# Substitutions in a nanobody against a bacterial methyltransferase domain protein

The starting design is a nanobody (VHH) modelled against a bacterial 3-demethylubiquinone-9 3-methyltransferase domain protein. All structures and binding calls here are computed, and none has been checked by experiment.

Target sequence: MNGQRFSAYNGGPEFKFSWGVSFMIHVETQKEVDHYWNALSEGGKELMCGWVEDKFGMVWQVTPNILLELISHKDPIKREKATQAMLKMRKIDISVLKEAVK

Starting design: QVQLVESGGGLVQAGGSLRLSCAASGSISIPAYVGWYRQAPGKQRELVAAIIGEIYELYADSVKGRFTLSRDNAKNTVYLQMNSLKPEDTAVYYCNVFGDEPYWGQGTQVTVSS

This is the structural model for those sequences.
Amino acid sequence: MNGQRFSAYNGGPEFKFSWGVSFMIHVETQKEVDHYWNALSEGGKELMCGWVEDKFGMVWQVTPNILLELISHKDPIKREKATQAMLKMRKIDISVLKEAVK
Amino acid sequence: QVQLVESGGGLVQAGGSLRLSCAASGSISIPAYVGWYRQAPGKQRELVAAIIGEIYELYADSVKGRFTLSRDNAKNTVYLQMNSLKPEDTAVYYCNVFGDEPYWGQGTQVTVSS
């Protein structure tokens, strides 16, 4: 992963039938979102909310920083609107998130 | 075929505690969002608590400090620990997860008597 910041979260890998871990790819732009999403989802499985399982069974969160800012926003109305928009997505669409919170 | 199964509801006196569990089928992919909603008679379904990703926890103001949401990925299970229960917490509680698709449980009744 090309110098991108990565975060790993709790849960430990499990053989099939159990939820495991996921790895976050922090990005800024829609071009970066599209790049990683397309690469990781090829031969894999698109999940909800920017999560994707690659062809090796590893789960990734292709997450633009604006998503994290909006779902943790101090204004509860903006948090809710951003969350509801995210819940309708597979790949994250930054423009849709920004429009939802206006 | 079996998706989400809630359990742990029931009748409890005000001030008491209940722990709700939501067990997910092994066919449900690891969810980016897990949440508990509730619906009292004649009211709209409302968010009680959610975990977004594996980090950000959100609670309705009415339950902050009393309810704790958690997830156990090894068991495909989501929990809602409900302490200091009040009669206004009486509702059907629904588990909701967003894995490969959105899923809802059938609901479990929580009734808090005064």

Residues are numbered sequentially along each chain, without an antibody numbering scheme.

The binder's CDR1 and nearby framework gather around target W19, with binder I30 and A32 also resting on target W51. In CDR2, I52 and Y56 meet a helical surface around target I71, while Y33 of CDR1 and F98 of CDR3 share target L87. Further along CDR3, G99 hydrogen-bonds backbone to backbone with the strand at target M48, and E101 forms a salt bridge with target R90.

## I30R + G53L + E54G + G99Y

Under I30R + G53L + E54G + G99Y, predicted affinity for the target goes up. In CDR1, R30 gives up the isoleucine's contact with target W19, keeps G20, W51 and V59, and adds S22 and a hydrogen bond to the V21 backbone. In CDR2, G53 only grazes target W51, whereas leucine packs against W51, L67, I71 and M86, a hydrophobic pocket suited to its greasy side chain. Position 54 stays marginal.

In CDR3, Y99 keeps the backbone bond to target M48 and adds packing on L47, while binder D100 gains a salt bridge with target K45. Filling the pocket plausibly helps, but no substitution can be credited alone. This candidate becomes the current lead.

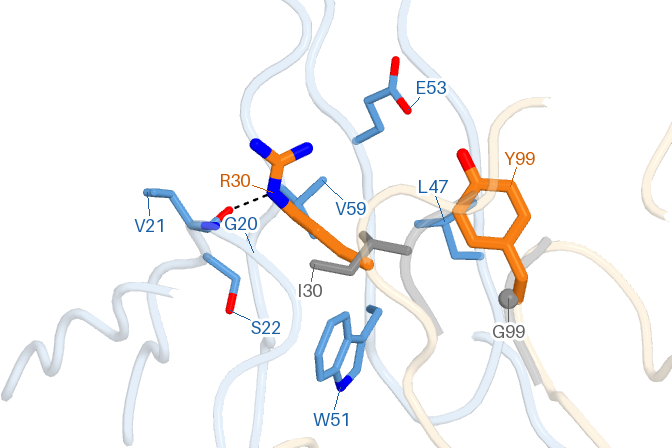
I30R and G99Y near target G20, V21, S22, L47, W51, E53 and V59, with old side chains gray, new ones orange and target residues blue. Dashes in these pictures mark polar contacts in a single prediction; the discussion ignores those that don't recur across predictions.

## F98A

F98A — predicted call: no difference. The CDR3 phenylalanine lies against target M48 and L87, and alanine retains only M48. The ring's reach to L87 appears to add little, and the lead keeps F98.

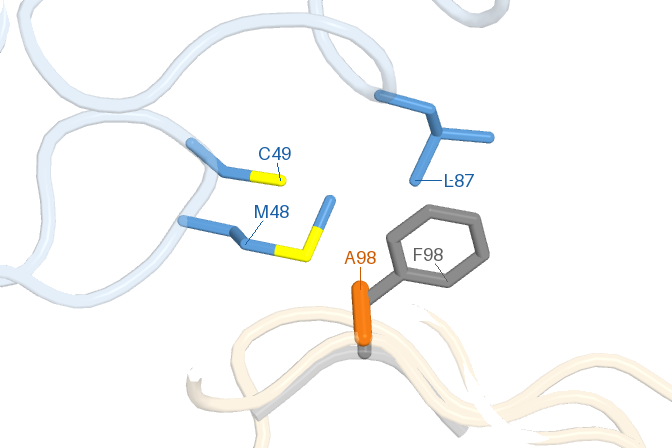
F98A beside target M48, C49 and L87.

## L58N

The computed affinity conferred by L58N is about equal to that of the current lead. This CDR2 leucine just brushes target R79, and asparagine makes no lasting contact. There seems to be little to lose at this edge, and L58 stays.

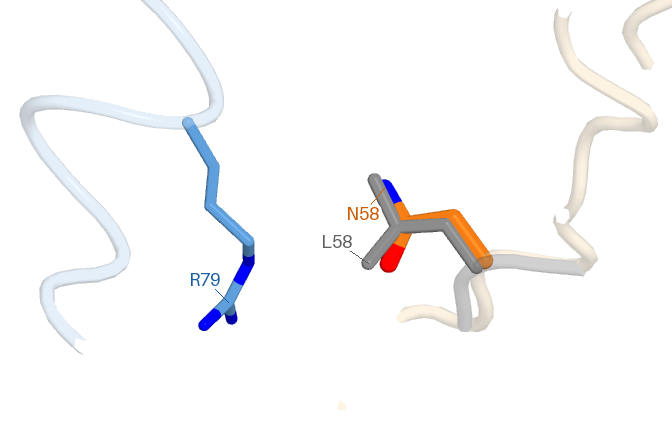
L58N beside target R79.

## P31F

The P31F variant's predicted binding outperforms the current lead. The CDR1 proline packs on target W19, yet the phenylalanine only skims W51, and binder framework residues N73 and V78 also stop packing on W19.

The gains lie elsewhere. Binder R30 leaves target W51 to form a salt bridge with E53 and a hydrogen bond to the G57 backbone, and the backbone of binder L53 bonds to target Q61. The substitution probably lets the loops settle differently. It is carried forward in the new lead.

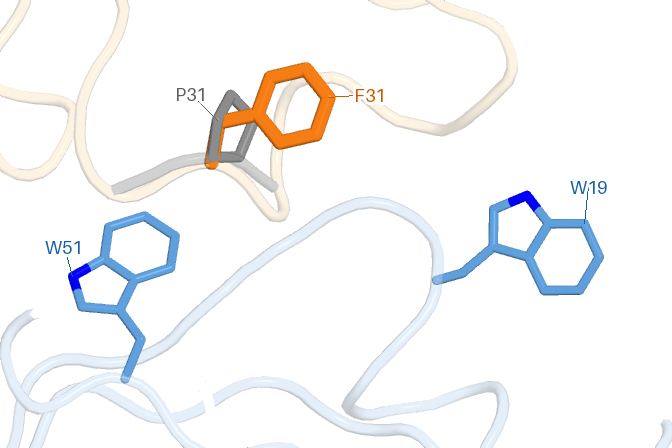
P31F with target W19 and W51.

## F31I

Under F31I, predicted affinity goes down. Isoleucine skims target W51 just as phenylalanine does. Binder I55 picks up target Y9, but binder L53 loses its bond to target Q61. Hydrophobicity alone seems insufficient at position 31, where shape may influence how neighbouring residues sit. F31 stays.

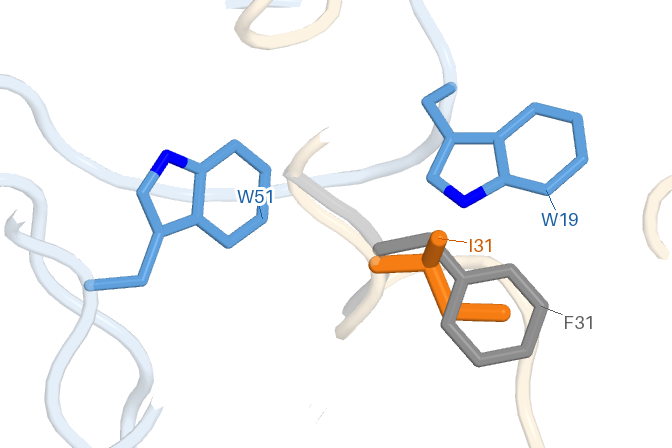
F31I with target W19 and W51.

## A32Y + Y33V + Y56V + E101N

A32Y + Y33V + Y56V + E101N — predicted call: much worse. Y32 keeps the alanine's contacts with target C49 and W51 and adds packing and a hydrogen bond at M48. V33 nearly lets go of target L87, V56 loses target L68, and N101 drops a faint contact with target M48.

The pose shifts, and binder R30 loses target E53, G57 and V59. A bulky ring in place of the small A32 may displace CDR1, though the other substitutions could contribute. The lead is unchanged.

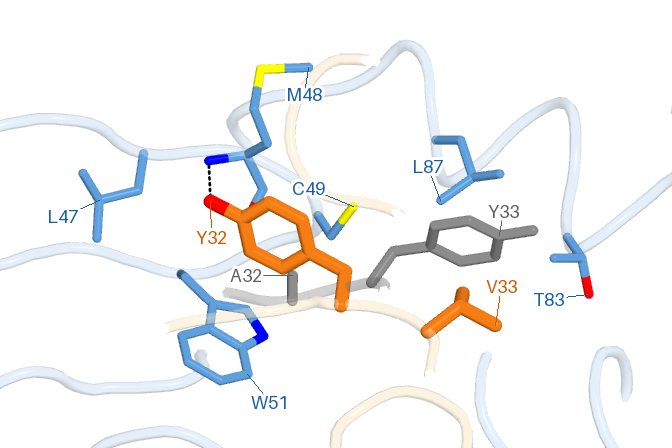
A32Y and Y33V among target L47, M48, C49, W51, T83 and L87.

## R30F + F31Y + Y33R + L53K

The predicted affinity conferred by R30F + F31Y + Y33R + L53K trails far behind that of the current lead. F30 cannot reproduce the arginine's salt bridge and merely grazes target E14. K53 keeps target W51 but loses L67, I71, M86 and Q61, as might be expected of a charge introduced at a hydrophobic pocket.

In the shifted pose, Y31 makes new contacts around target S22, and R33 bonds to the backbone of target L87, but binder Y99 loses its backbone bond to target M48. The new contacts apparently cannot replace the old, and the candidate is set aside.

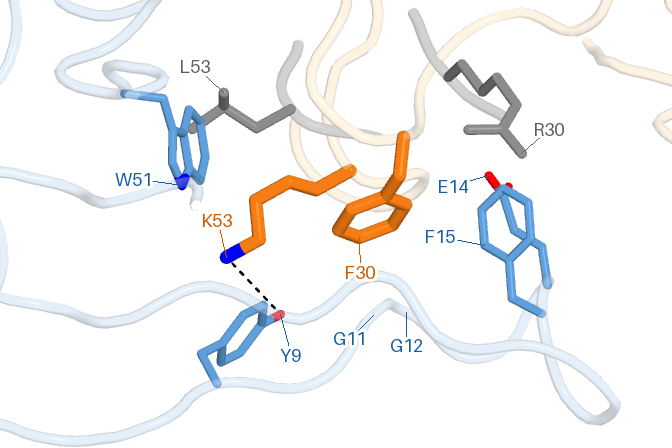
L53K and R30F, with the old binder laid onto the new pose, near target Y9, G11, G12, E14, F15 and W51.

## L58N + F98A + E101G + P102S

The L58N + F98A + E101G + P102S variant's modelled binding parallels the current lead. A98 again gives up target L87, and N58 only brushes target R79. In CDR3, E101 and P102 have little contact with target M48 to begin with, and glycine keeps that faint touch while serine loses it. These side chains look dispensable, but the lead stays as it is.

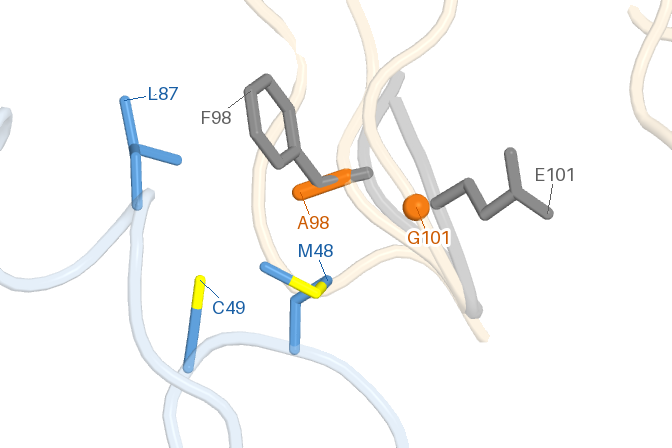
F98A and E101G near target M48, C49 and L87.

## D100G

Under D100G, predicted affinity falls sharply. The CDR3 aspartate packs against target K45, pairs with its positive charge, and bonds through its backbone to target R90. Glycine loses all of this and only grazes target M48 and L87.

Binder Y99 also loses its backbone bond to target M48, and binder F98 slips off the same residue. Removing the charge and adding flexibility probably loosens this whole stretch of CDR3. D100 is retained.

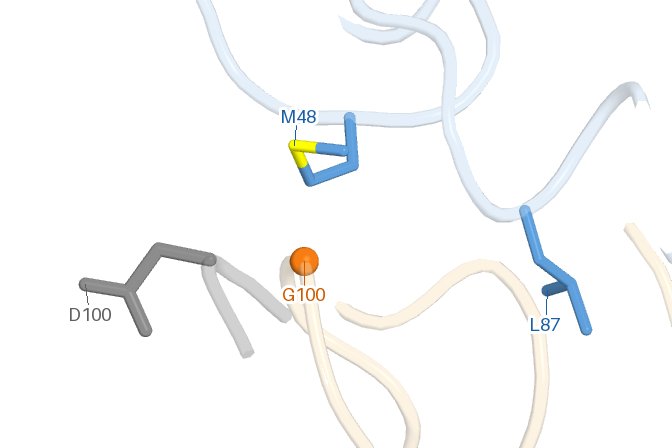
D100G, with the old binder laid onto the new pose, near target M48 and L87.

## F31W + I52S + Y56H + F98N

F31W + I52S + Y56H + F98N — predicted call: much worse. W31 still skims target W51, S52 remains marginal near target I71 and M86, H56 loses target S72, and N98 keeps target M48 and L87. Binder Y99 loses a hydrogen bond that it makes to target E53 in the lead. These modest changes do not explain so large a drop, and the candidate is not kept.

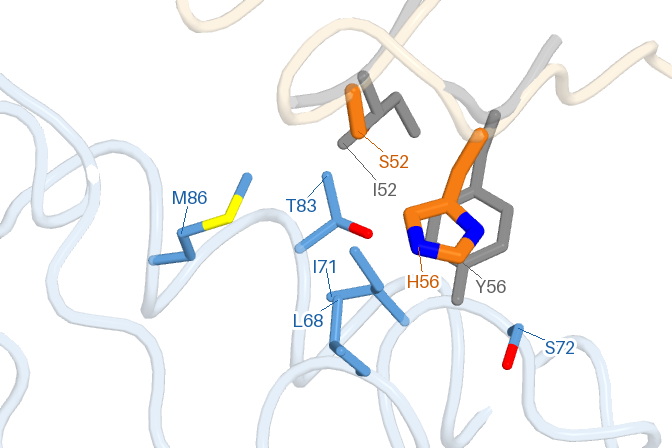
Y56H and I52S against target L68, I71, S72, T83 and M86.

## I52T + G54Y + Y56R + D100I

The predicted affinity conferred by I52T + G54Y + Y56R + D100I falls well short of the current lead's. The complex cannot be modelled reliably, so there are no new contacts to read. Isoleucine removes the charge that pairs with target K45, consistent with the D100G result. CDR2 also loses I52 and takes on a large ring near target W51 and a charge facing target L68 and I71, so the cause remains open. The lead stands.

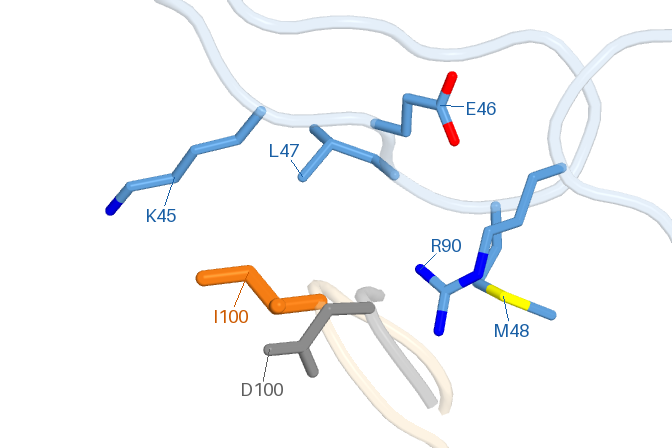
D100I with target K45, E46, L47, M48 and R90.

## S29P

The S29P variant's predicted binding underperforms the current lead by a wide margin. The CDR1 serine rests on target G20, while proline holds no stable contact. The pose shifts, bringing binder F31 onto target L47, W51 and V59 and pulling binder R30 away from target E53, G57 and V59. Proline's constrained backbone probably disrupts the loop shape that positions R30. S29 stays.

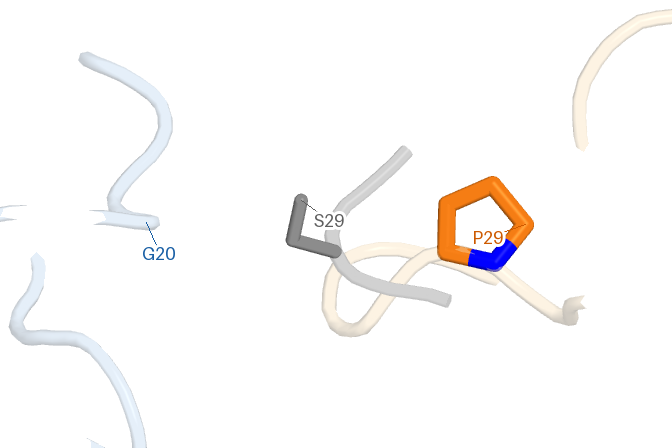
S29P beside target G20.

## F98A on the F31 background

Under F98A, now tested alone on the lead carrying F31, predicted affinity holds steady. Alanine keeps target M48 and loses L87, while binder P102 settles against target M48. The ring again seems optional, and the lead is unchanged.

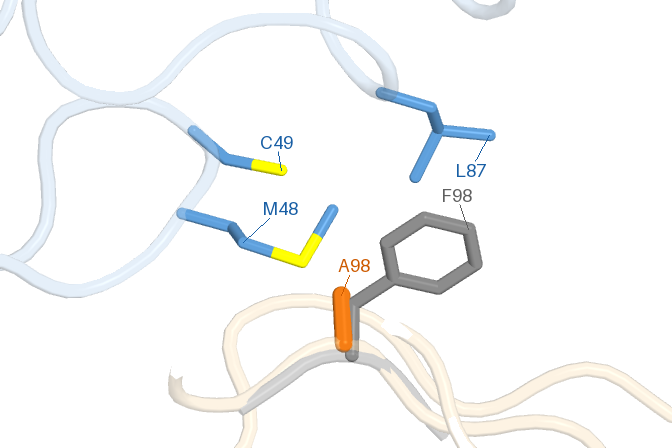
F98A with target M48, C49 and L87.

## S29H

S29H — predicted call: no difference. Histidine keeps the contact with target G20 and extends to V21, while binder R30 loses its bond to the target G57 backbone. Position 29 has room for a larger residue, which suggests that proline's problem is backbone geometry. The lead keeps serine.

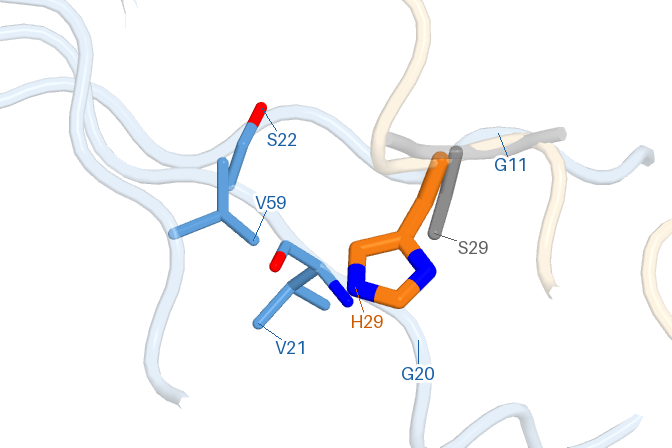
S29H near target G11, G20, V21, S22 and V59.

## Y33Q

The computed affinity conferred by Y33Q is far below that of the current lead. Glutamine still packs on target L87, but binder L53 loses target L67, and the contacts alone hardly account for the size of the loss. A broad aromatic ring may cover the leucine and support nearby CDR2 better than a flexible polar chain does. That would fit the poor results of the candidates containing Y33V and Y33R. Y33 is retained.

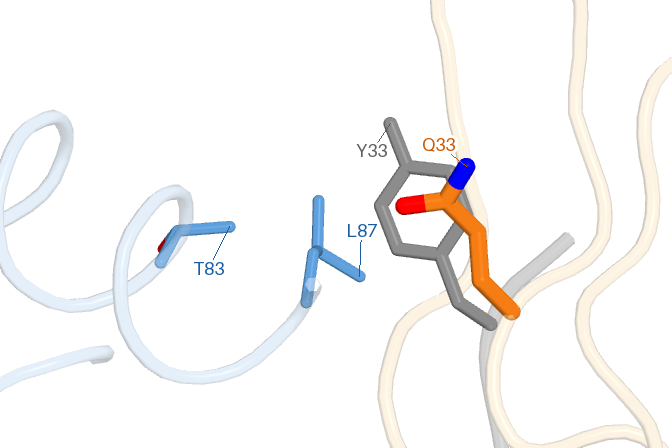
Y33Q beside target T83 and L87.

## I52V + G54S + Y99D + D100Y

The I52V + G54S + Y99D + D100Y variant's predicted binding greatly underperforms the current lead. V52 stays marginal, and S54 gains packing on target G20 and W51. D99 loses the tyrosine's contacts with target L47 and E53 and the backbone bond to M48, while Y100 packs on target R90 but abandons K45.

Binder R30 and L53 also lose their bonds to target G57 and Q61. The swap plausibly mismatches CDR3, putting an acid near the target's acidic E53 and leaving K45 unpaired. The candidate is set aside.

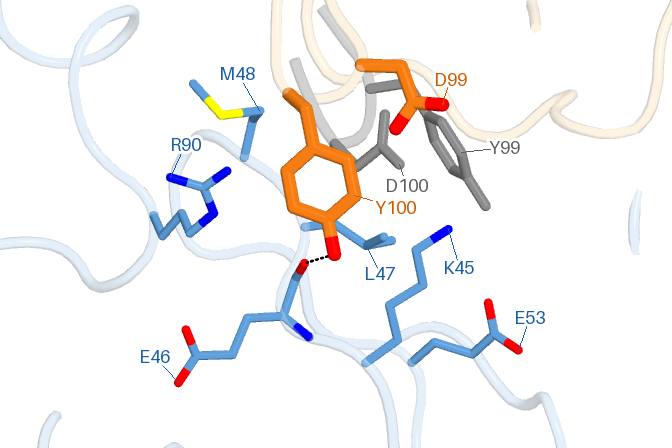
D100Y and Y99D among target K45, E46, L47, M48, E53 and R90.

## Y56S

Under Y56S, predicted affinity is essentially unchanged. The CDR2 tyrosine spreads over target L68, I71 and S72, whereas serine only brushes I71. Binder I52 now packs on target I71, which may compensate. Despite its broad contact the ring appears replaceable, though the lead keeps it.

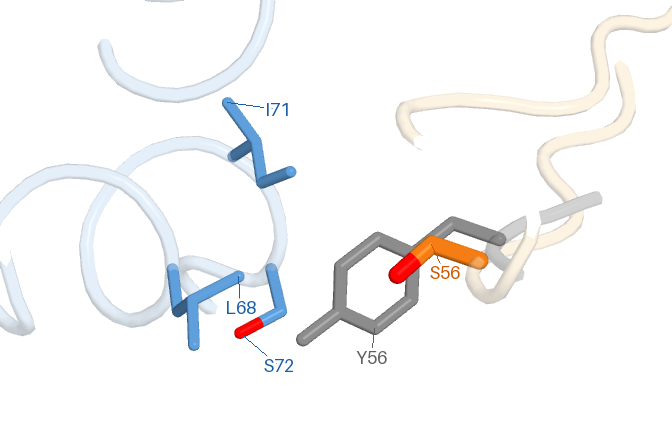
Y56S against target L68, I71 and S72.

## E101D

E101D — predicted call: no difference. In the lead, this CDR3 glutamate only grazes target M48, and the shorter aspartate forms a salt bridge with target R90. The pairing brings no evident benefit, perhaps because it lies at the rim, where water competes for both charges. E101 stays.

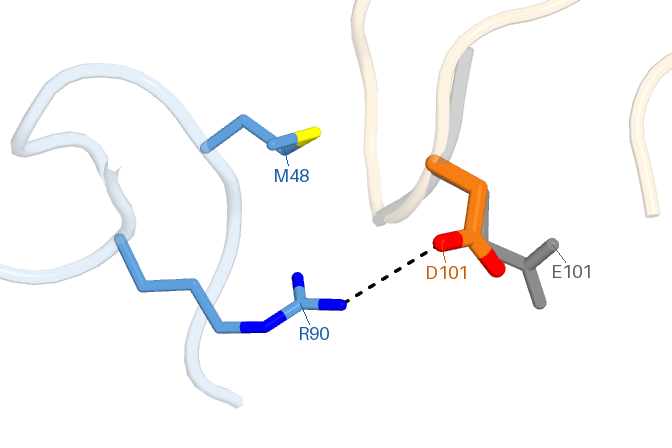
E101D with target M48 and R90.

## The resulting design

The best design overall carries I30R + P31F + G53L + E54G + G99Y. Its predicted binding is far better than that of the starting design, and its interface is modelled with confidence.

Final design: QVQLVESGGGLVQAGGSLRLSCAASGSISRFAYVGWYRQAPGKQRELVAAIILGIYELYADSVKGRFTLSRDNAKNTVYLQMNSLKPEDTAVYYCNVFYDEPYWGQGTQVTVSS

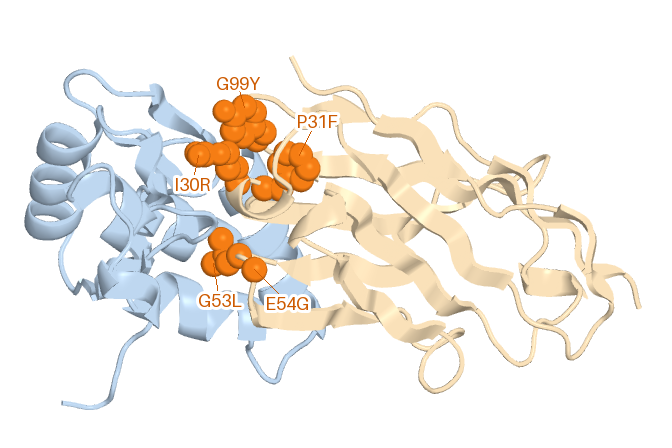
The whole final complex, with the target pale blue, the binder pale orange, and side chains that differ from the start as orange spheres.

## What the target wants

The predictions favor a hydrophobic centre flanked by matched charges. Binder L53 fills the pocket of target W51, L67, I71 and M86, and a small A32 sits against target C49 and W51. On one side, binder R30 pairs with target E53. On the other, binder Y99 lies along target L47 and M48 while D100 pairs with target K45.

Single substitutions give the clearest support for aspartate at binder position 100, tyrosine at 33 over target L87, and phenylalanine at 31, which seems to act indirectly. The case for R30, A32, L53 and Y99 rests on contacts and combined substitutions. Binder positions 56, 58, 98, 101 and 102 tolerate smaller side chains, and 29 accepts histidine.

The predictions argue against proline at binder position 29, replacing the ring at 33, and removing the acid at 100. More tentatively, they disfavor bulk at 32, a charge at 53 and an acid at 99. Above all, they favor keeping the loop shapes that hold R30, L53 and D100 against the target.